Researcher: Let's start with the surface the binder covers. The target is a STAS domain-containing protein from an unclassified Streptomyces, and the covered patch is mostly helical: greasy leucines and an isoleucine, with serines, an asparagine and a threonine among them, arginines around them and an acidic loop at one side. The binder is a 75-residue minibinder.
Target sequence: MTYSEAAPVARESGAGRSGARSPSRATASDPAQMMVVEYEHHGVWVVAAHGACDLQSVAGLEEALTTAVWRHPKVVLDASGISFADSSLLNVLIMAHRAGALRLAAPRPQLQRLLGLTGLDAVLYVRATVEEAAVC
Starting binder, our first template: PSSYRIRFEPEDESDEEARRILEEFKKKGEKHPVRELFESAKHGTPEGYEVPIGLQDDEVVVRIYRLSEEYLLNN

Modelled complex:
């Protein structure tokens, strides 16, 4: 939403305003919406995501990451707020990694285990902190 | 590799095609590591389903969802 070096921009995900995916079909279980905040820090674009990430909630984050890697020379996903993830997120990470310079920061233990089970911890650039991810 | 229980969850139990697809993944999961299930599922299926693979309480959970008509029209 903004491309300045100014304050972070918060963006709701899964709100049903996106194009290709239609999450407005069924919300039988209403998990908390993902919140996506974006900002620039010392030449590195940071996308910070909060909430549970599944097929029904991933669309906003997918759009944010896809756009960010197109527009910026390096993008860090701050995963410290992601409380749950499945392969829906992993697919987005793979595509963003192939499209640009993506770094994954601060995954919680469950996401870390999923990365290990799928072998993606050997493919993606994963670091314990945003600061470490920004400089690799 | 660790031994994991794998649980399969259809979104719509009346969807016979989805159940058949899950049976194929179940057979694969009985013979192959989780990484191979993920590789098979990561681009969806030719029939137009997504098959997310996750972890819940140290159990691998395989779900299936029908892709929307909007997605199919855009591809």
């Amino acid at each position: 939403m903004t491309y300045s070096e100014a304050a972070p921009v918060a963006r709701e995900s899964g709100a049903g305003r996106s194009g290709a995916r239609s999450p407005s079909r069924a919300t039988a279980s209403d998990p908390a919406q993902m919140m996506v905040v974006e900002y620039e820090h010392h030449g590195v674009w940071v996308v910070a995501a909060h909430g549970a990430c599944d097929l029904q909630s991933v669309a906003g984050l997918e759009e944010a990451l896809t756009t960010a890697v197109w527009r910026h020379p390096k993008v860090v996903l701050d995963a410290s707020g992601i409380s749950f993830a499945d392969s829906s997120l992993l697919n987005v990470l793979i595509m963003a990694h192939r499209a640009g310079a993506l770094r994954l920061a601060a995954p919680r233990p469950q996401l870390q285990r999923l990365l290990g089970l799928t072998g993606l911890d050997a493919v993606l650039y994963v670091r314990a902190t945003v600061e470490e991810a920004a400089v690799c | 590799p660790s031994s994991y229980r794998i649980r399969f969850e259809p979104e719509d139990e009346s969807d016979e095609e989805a159940r058949r697809i899950l049976e194929e993944f179940k057979k694969k999961g009985e013979k192959h590591p989780v990484r191979e299930l993920f590789e098979s599922a990561k681009h969806g299926t030719p029939e137009g389903y997504e098959v997310p693979i996750g972890l819940q309480d140290d159990e691998v959970v395989v779900r299936i969802y029908r892709l929307s008509e909007e997605y199919l029209l855009n591809n």

Modeller: One caution: every structure and outcome we discuss is a model's prediction, not a laboratory measurement. In the starting pose, binder F38, on helix 2, sits among target S87, L90, I94, T118 and L120. On strand 2, the backbone of binder I53 pairs with target S87, and binder L55 packs against target R113 and L117. Binder D58, in a loop, forms a salt bridge with target R113.

Researcher: Take D58E, Y65F and S68Y together. D58 holds that salt bridge, Y65 on strand 3 packs against target L55, and S68 in a loop only grazes target A20. Is this design predicted to be a stronger binder than the template?

Modeller: No, far weaker by prediction, so the template stays. The model finds no reliable pose, leaving no new contacts to read. Glutamate keeps the charge but is longer, which may upset the salt bridge; the three swaps can't be separated.

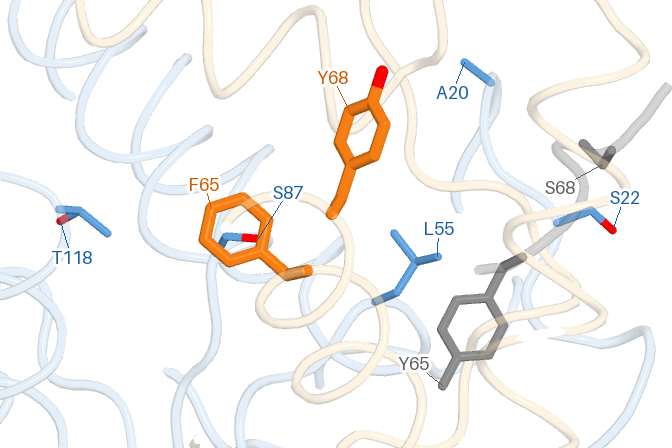
Close-up of Y65F and S68Y, with old side chains in gray, new ones in orange and target residues A20, S22, L55, S87 and T118 in blue. Each close-up shows one of several predicted models, with close polar atoms joined by dashes; the text follows the consensus of the predictions, so the two can differ.

Researcher: Next, F38K, K42Y and I53M. F38 fills the greasy patch. K42, also on helix 2, makes a backbone hydrogen bond to target N91 but sits near the like charge of target R98. I53 has its backbone pairing with target S87. Does this trio leave the predicted affinity intact?

Modeller: No, the predicted affinity drops a long way, and the template is unchanged. Again the pose can't be trusted. A likely contributor is F38K, which puts a charge where the target offers mainly greasy side chains, though its partners may share the blame.

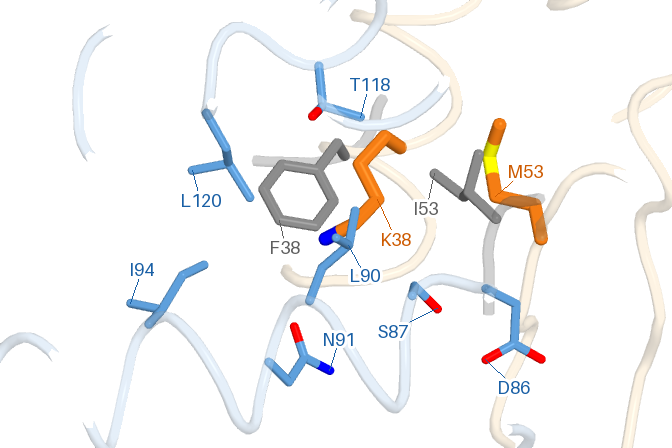
Close-up of F38K and I53M, with target residues D86, S87, L90, N91, I94, T118 and L120.

Researcher: Say we engineer P52V into the template. P52 is on strand 2 and packs against target L55. Predicted gain, loss or no real change?

Modeller: A predicted gain, and P52V is carried forward. The pose shifts: V52 now packs against target D86, while K42 gives up its backbone bond to target N91. Valine suits a strand better than proline does, which may outweigh that loss.

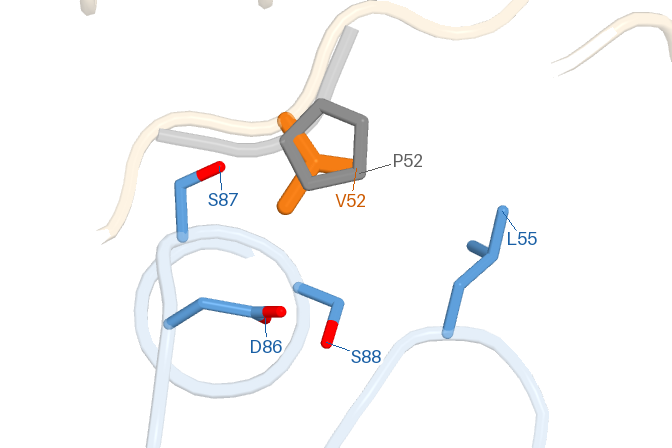
Close-up of P52V, with target residues L55, D86, S87 and S88.

Researcher: On the V52 template, what verdict would you give E9Y, F38P and R63S? E9 on strand 1 and R63 on strand 3 have no steady target contact; F38 still fills the greasy patch.

Modeller: Strongly unfavourable: predicted binding falls sharply, and the template stays. No dependable pose comes back. Proline tends to break helices, and position 38 is within one, so F38P is a reasonable suspect but not an isolated one.

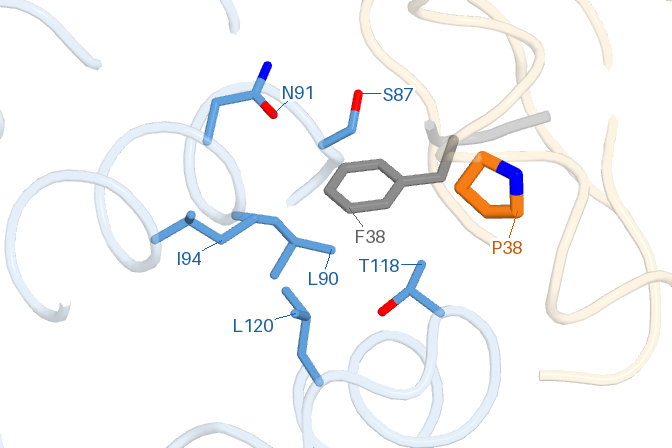
Close-up of F38P, with target residues S87, L90, N91, I94, T118 and L120.

Researcher: Now F38M with Q56N. F38 touches target S87, L90, I94, T118 and L120; Q56, on strand 2, has no steady contact. Is the binder predicted to become less sticky toward the target?

Modeller: Yes, less sticky in the prediction, so the template holds. M38 keeps target S87, L90 and L120 but loses I94 and T118, and N56 merely brushes target F84. Methionine lacks the broad aromatic ring, which may explain the thinner packing.

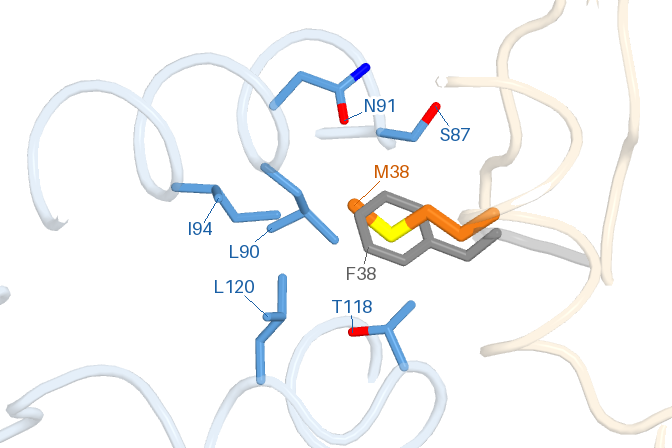
Close-up of F38M, with target residues S87, L90, N91, I94, T118 and L120.

Researcher: What about R7W, F38D and V61A? R7 on strand 1 and V61 on strand 3 make no steady contact, and F38 has its usual five. Is this design a stronger predicted binder than the template?

Modeller: No, it is much weaker by prediction and is dropped. There is no pose to rely on. An acidic side chain is a poor match for a greasy patch, so F38D probably hurts, though it isn't tested alone here.

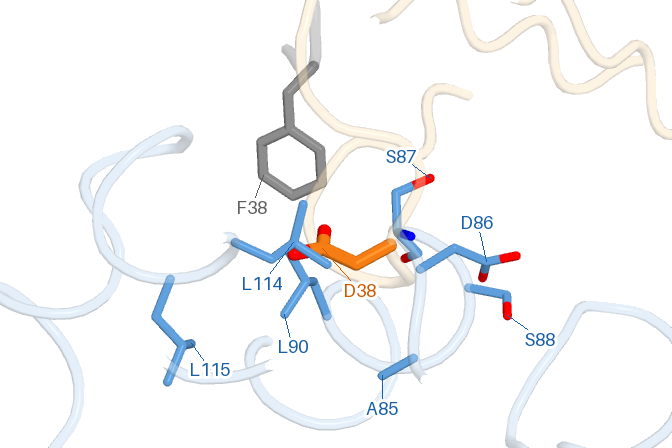
Close-up of F38D, with target residues A85, D86, S87, S88, L90, L114 and L115.

Researcher: Then G54V, D57K and R63N. G54 on strand 2 lightly touches target D86 and L114; D57, in a loop, and R63 have no steady contact. Does the predicted affinity survive?

Modeller: No, it drops, and the template stays. V54 packs against target F84 and D86, while K57 and N63 find nothing steady. The pose shifts, and binder L55 trades its backbone bond to target Q110 for packing on target L114. These contacts don't clearly explain the loss.

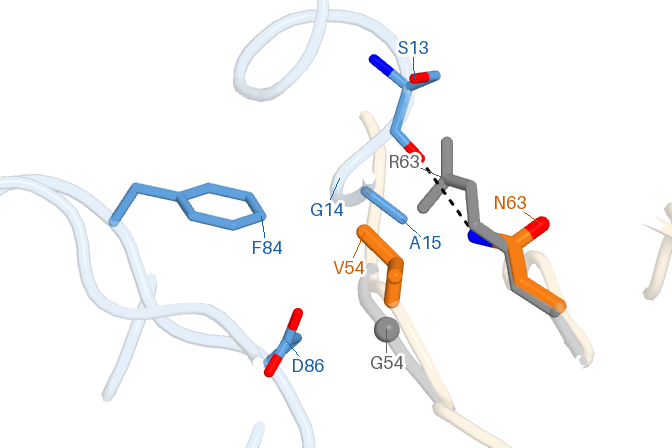
Close-up of G54V and R63N, with target residues S13, G14, A15, F84 and D86.

Researcher: Suppose we make K42L, I53L and Q56E. K42 now has only the like charge of target R98 nearby, I53 pairs through its backbone with target S87, and Q56 has no steady contact. Predicted gain, loss or neither?

Modeller: No real change is predicted, so the template stays. L42 packs against target N91, L53 keeps the backbone bonds to S87, and E56 still touches nothing steadily. Leucine is about as greasy as isoleucine, which may be why position 53 accepts it in this company.

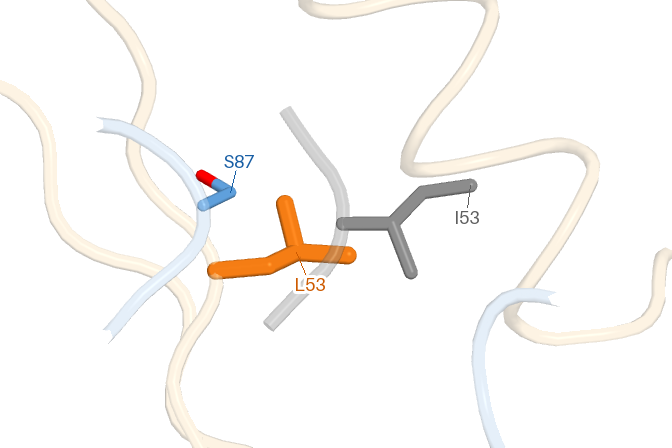
Close-up of I53L, with target residue S87.

Researcher: And I53K by itself, at that same backbone pairing with target S87? What is your verdict?

Modeller: Very unfavourable: predicted binding collapses and the template is kept. The model no longer settles on a pose. With no other swap involved, the loss belongs to I53K. Lysine's charge probably doesn't suit a spot that accepts greasy side chains.

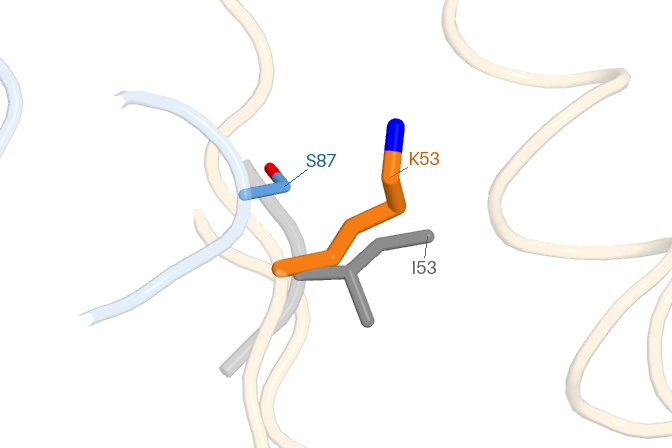
Close-up of I53K, with target residue S87.

Researcher: R7K is a single swap on strand 1, where R7 has no steady target contact. Does the binder become less sticky by prediction?

Modeller: No, equally sticky as far as the model can tell, so the template stays. K7 has no steady contact either. The positive charge is kept, and there was little at this position to lose.

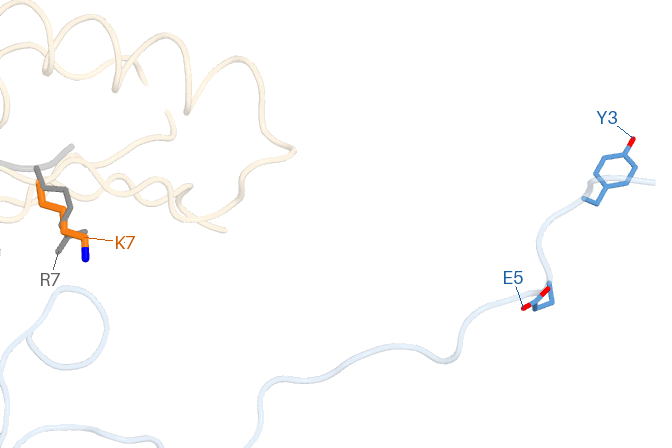
Close-up of R7K, with target residues Y3 and E5.

Researcher: Q56L and R63L go in together on strands 2 and 3, both replacing residues without steady contacts. Is the result a stronger predicted binder?

Modeller: No, it is predicted to be equivalent, and the template is unchanged. The pose shifts and L63 packs against target M1, while L56 remains without a steady contact. One greasy touch at the target's first residue seems to add little.

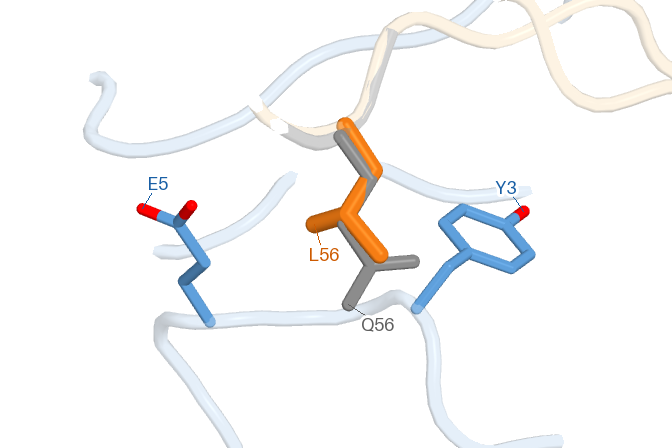
Close-up of Q56L, with target residues Y3 and E5.

Researcher: Does Y71N leave the predicted affinity intact? Y71 is on helix 3 and just grazes target L55.

Modeller: Yes, it is about the same in the prediction, and the template stays. N71 has no steady contact, so only a marginal touch is given up.

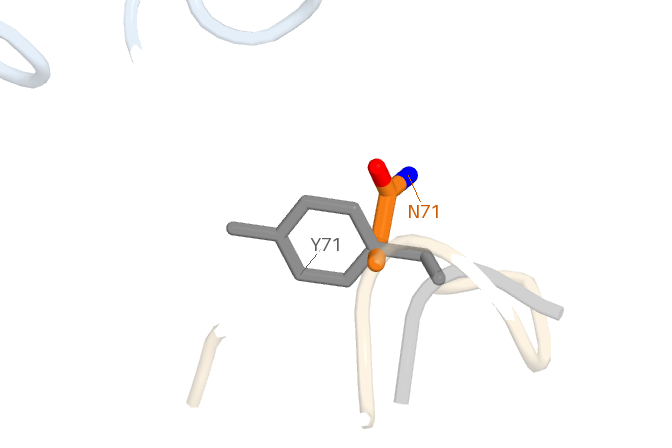
Close-up of Y71N, with no target residue near enough to be drawn.

Researcher: Say L67 becomes tyrosine, L67Y. It sits in a loop and also just grazes target L55. Predicted gain, loss or no change?

Modeller: No real change is predicted; the template stays. The pose shifts and Y67 packs against target R17. That new contact lies outside the main patch, which may be why it counts for little.

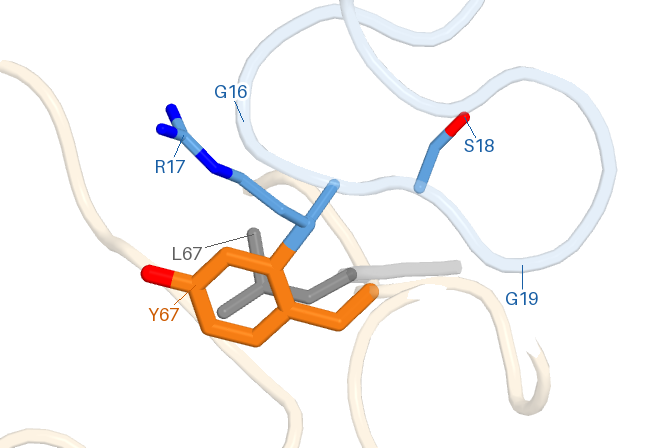
Close-up of L67Y, with target residues G16, R17, S18 and G19.

Researcher: What verdict for V52G with I53L? V52 packs against target D86, and I53 has its backbone pairing with target S87.

Modeller: Strongly unfavourable, with predicted binding far down, so the template stays. L53 keeps its backbone bonds, but G52 only skims target D86 and S87. The pose moves, and F38 loses target S87 and L90. Q56 gains target F84 and R63 a salt bridge with target D54, without rescuing the design. I53L appears in an earlier design that holds level, so suspicion falls on V52G, whose glycine has no side chain to pack.

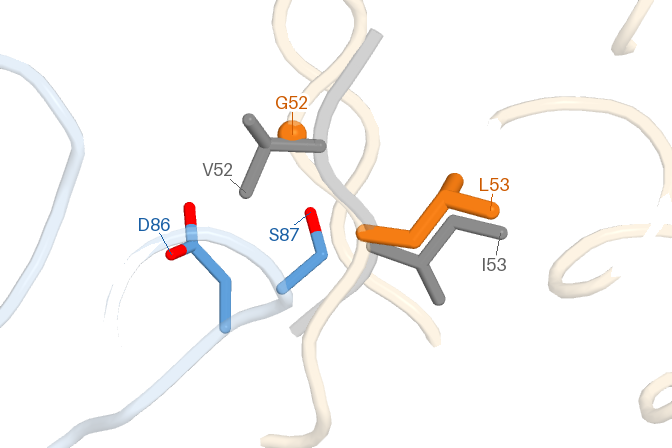
Close-up of V52G and I53L, with target residues D86 and S87.

Researcher: F38I alone, then, replacing the phenylalanine that touches target S87, L90, I94, T118 and L120. Is it predicted to be less sticky?

Modeller: Yes, far less sticky by prediction, and the template stays. I38 keeps only target S87, and R35, also on helix 2, loses its packing on target T118. Isoleucine is greasy but smaller and not aromatic, so it probably can't cover the same patch.

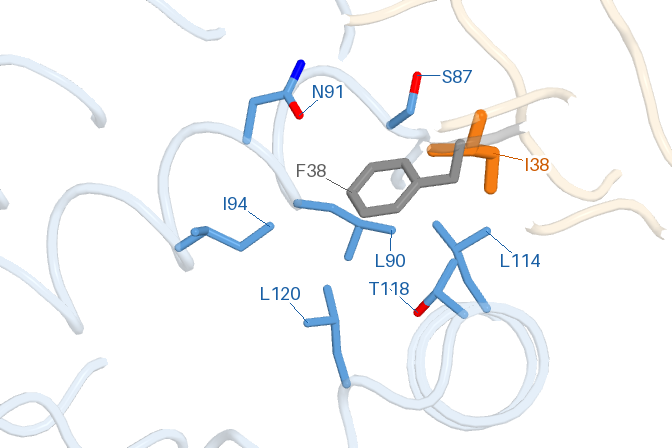
Close-up of F38I, with target residues S87, L90, N91, I94, L114, T118 and L120.

Researcher: Try K42R with D57G. K42 has only the like charge of target R98 nearby, and D57 has no steady contact. Is this a stronger predicted binder than the template?

Modeller: Yes, stronger in the prediction, and both swaps are carried forward. R42 packs against target I94, though still near R98, and the backbone of G57 bonds to target R113. Binder L55 gains target L114 and loses its bond to Q110. The added contacts may outweigh that loss, but the two swaps can't be ranked.

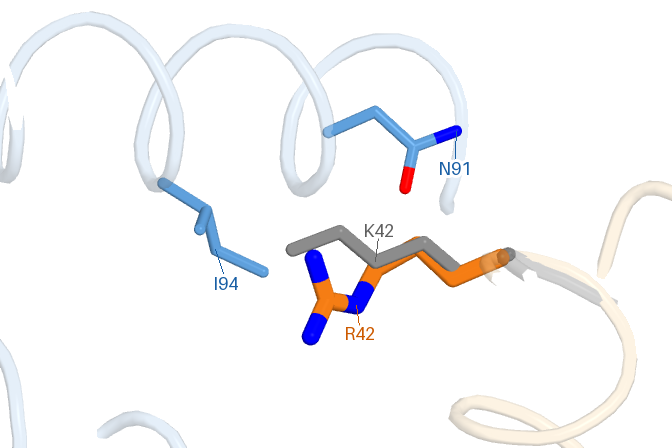
Close-up of K42R, with target residues N91 and I94.

Researcher: On that template, L22A, F38Y and E50A. L22 on helix 1 has no steady contact, F38 has its five, and E50 on strand 2 packs against target L55. Does the predicted affinity stay put?

Modeller: No, it increases, and all three swaps are carried forward. Y38 keeps all five contacts and adds a hydrogen bond to target N91. A22 touches nothing steadily, A50 only brushes target L55, and Y4 loses its packing on target L117. Tyrosine keeps the ring and adds a polar group, a likely help, though its partners came along too.

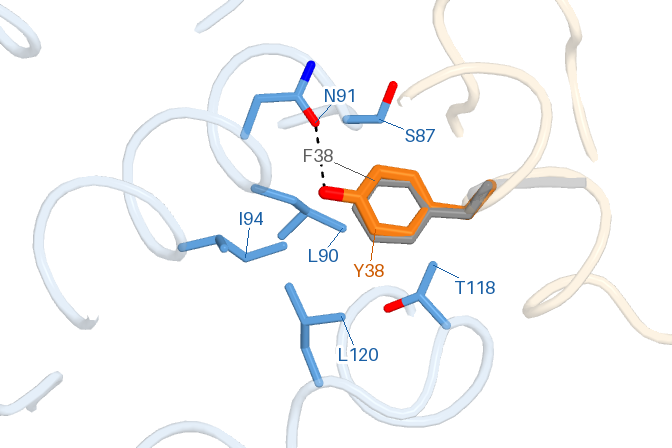
Close-up of F38Y, with target residues S87, L90, N91, I94, T118 and L120.

Researcher: So which design is the overall best?

Modeller: This last one, predicted to be far better than the start. It carries P52V, K42R, D57G, L22A, F38Y and E50A.
Best design: PSSYRIRFEPEDESDEEARRIAEEFKKKGEKHPVRELYESARHGTPEGYAVVIGLQGDEVVVRIYRLSEEYLLNN

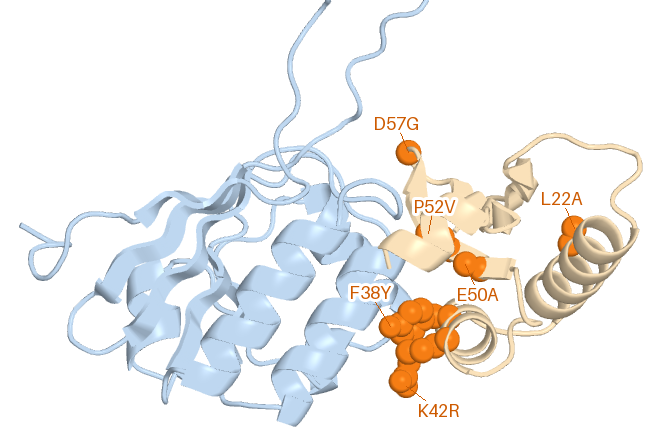
The whole final complex, target in pale blue and binder in pale orange, with side chains that differ from the start as orange spheres.

Researcher: What does this target want from a binder?

Modeller: The predictions favor a large aromatic side chain at position 38, to cover target S87, L90, I94, T118 and L120. Phenylalanine works and tyrosine looks at least as good; isoleucine fails alone, and methionine, lysine, aspartate and proline all sit in designs that lose ground. Position 53 wants a greasy residue whose backbone pairs with target S87: isoleucine or probably leucine, not lysine. At 52, valine beats proline, and glycine looks risky.

Around target R113, the best design uses the backbone of G57 and the acid of D58; keeping D58 seems prudent, though D58E is never tested alone. Arginine at 42 appears in the best design, but its share of the gain is unresolved. Binder L55, packed against target R113, L114 and L117, is worth keeping, though no swap tests it. Positions 7, 67 and 71 tolerate the single swaps tried, so the predictions favor putting effort into the central patch before the edges.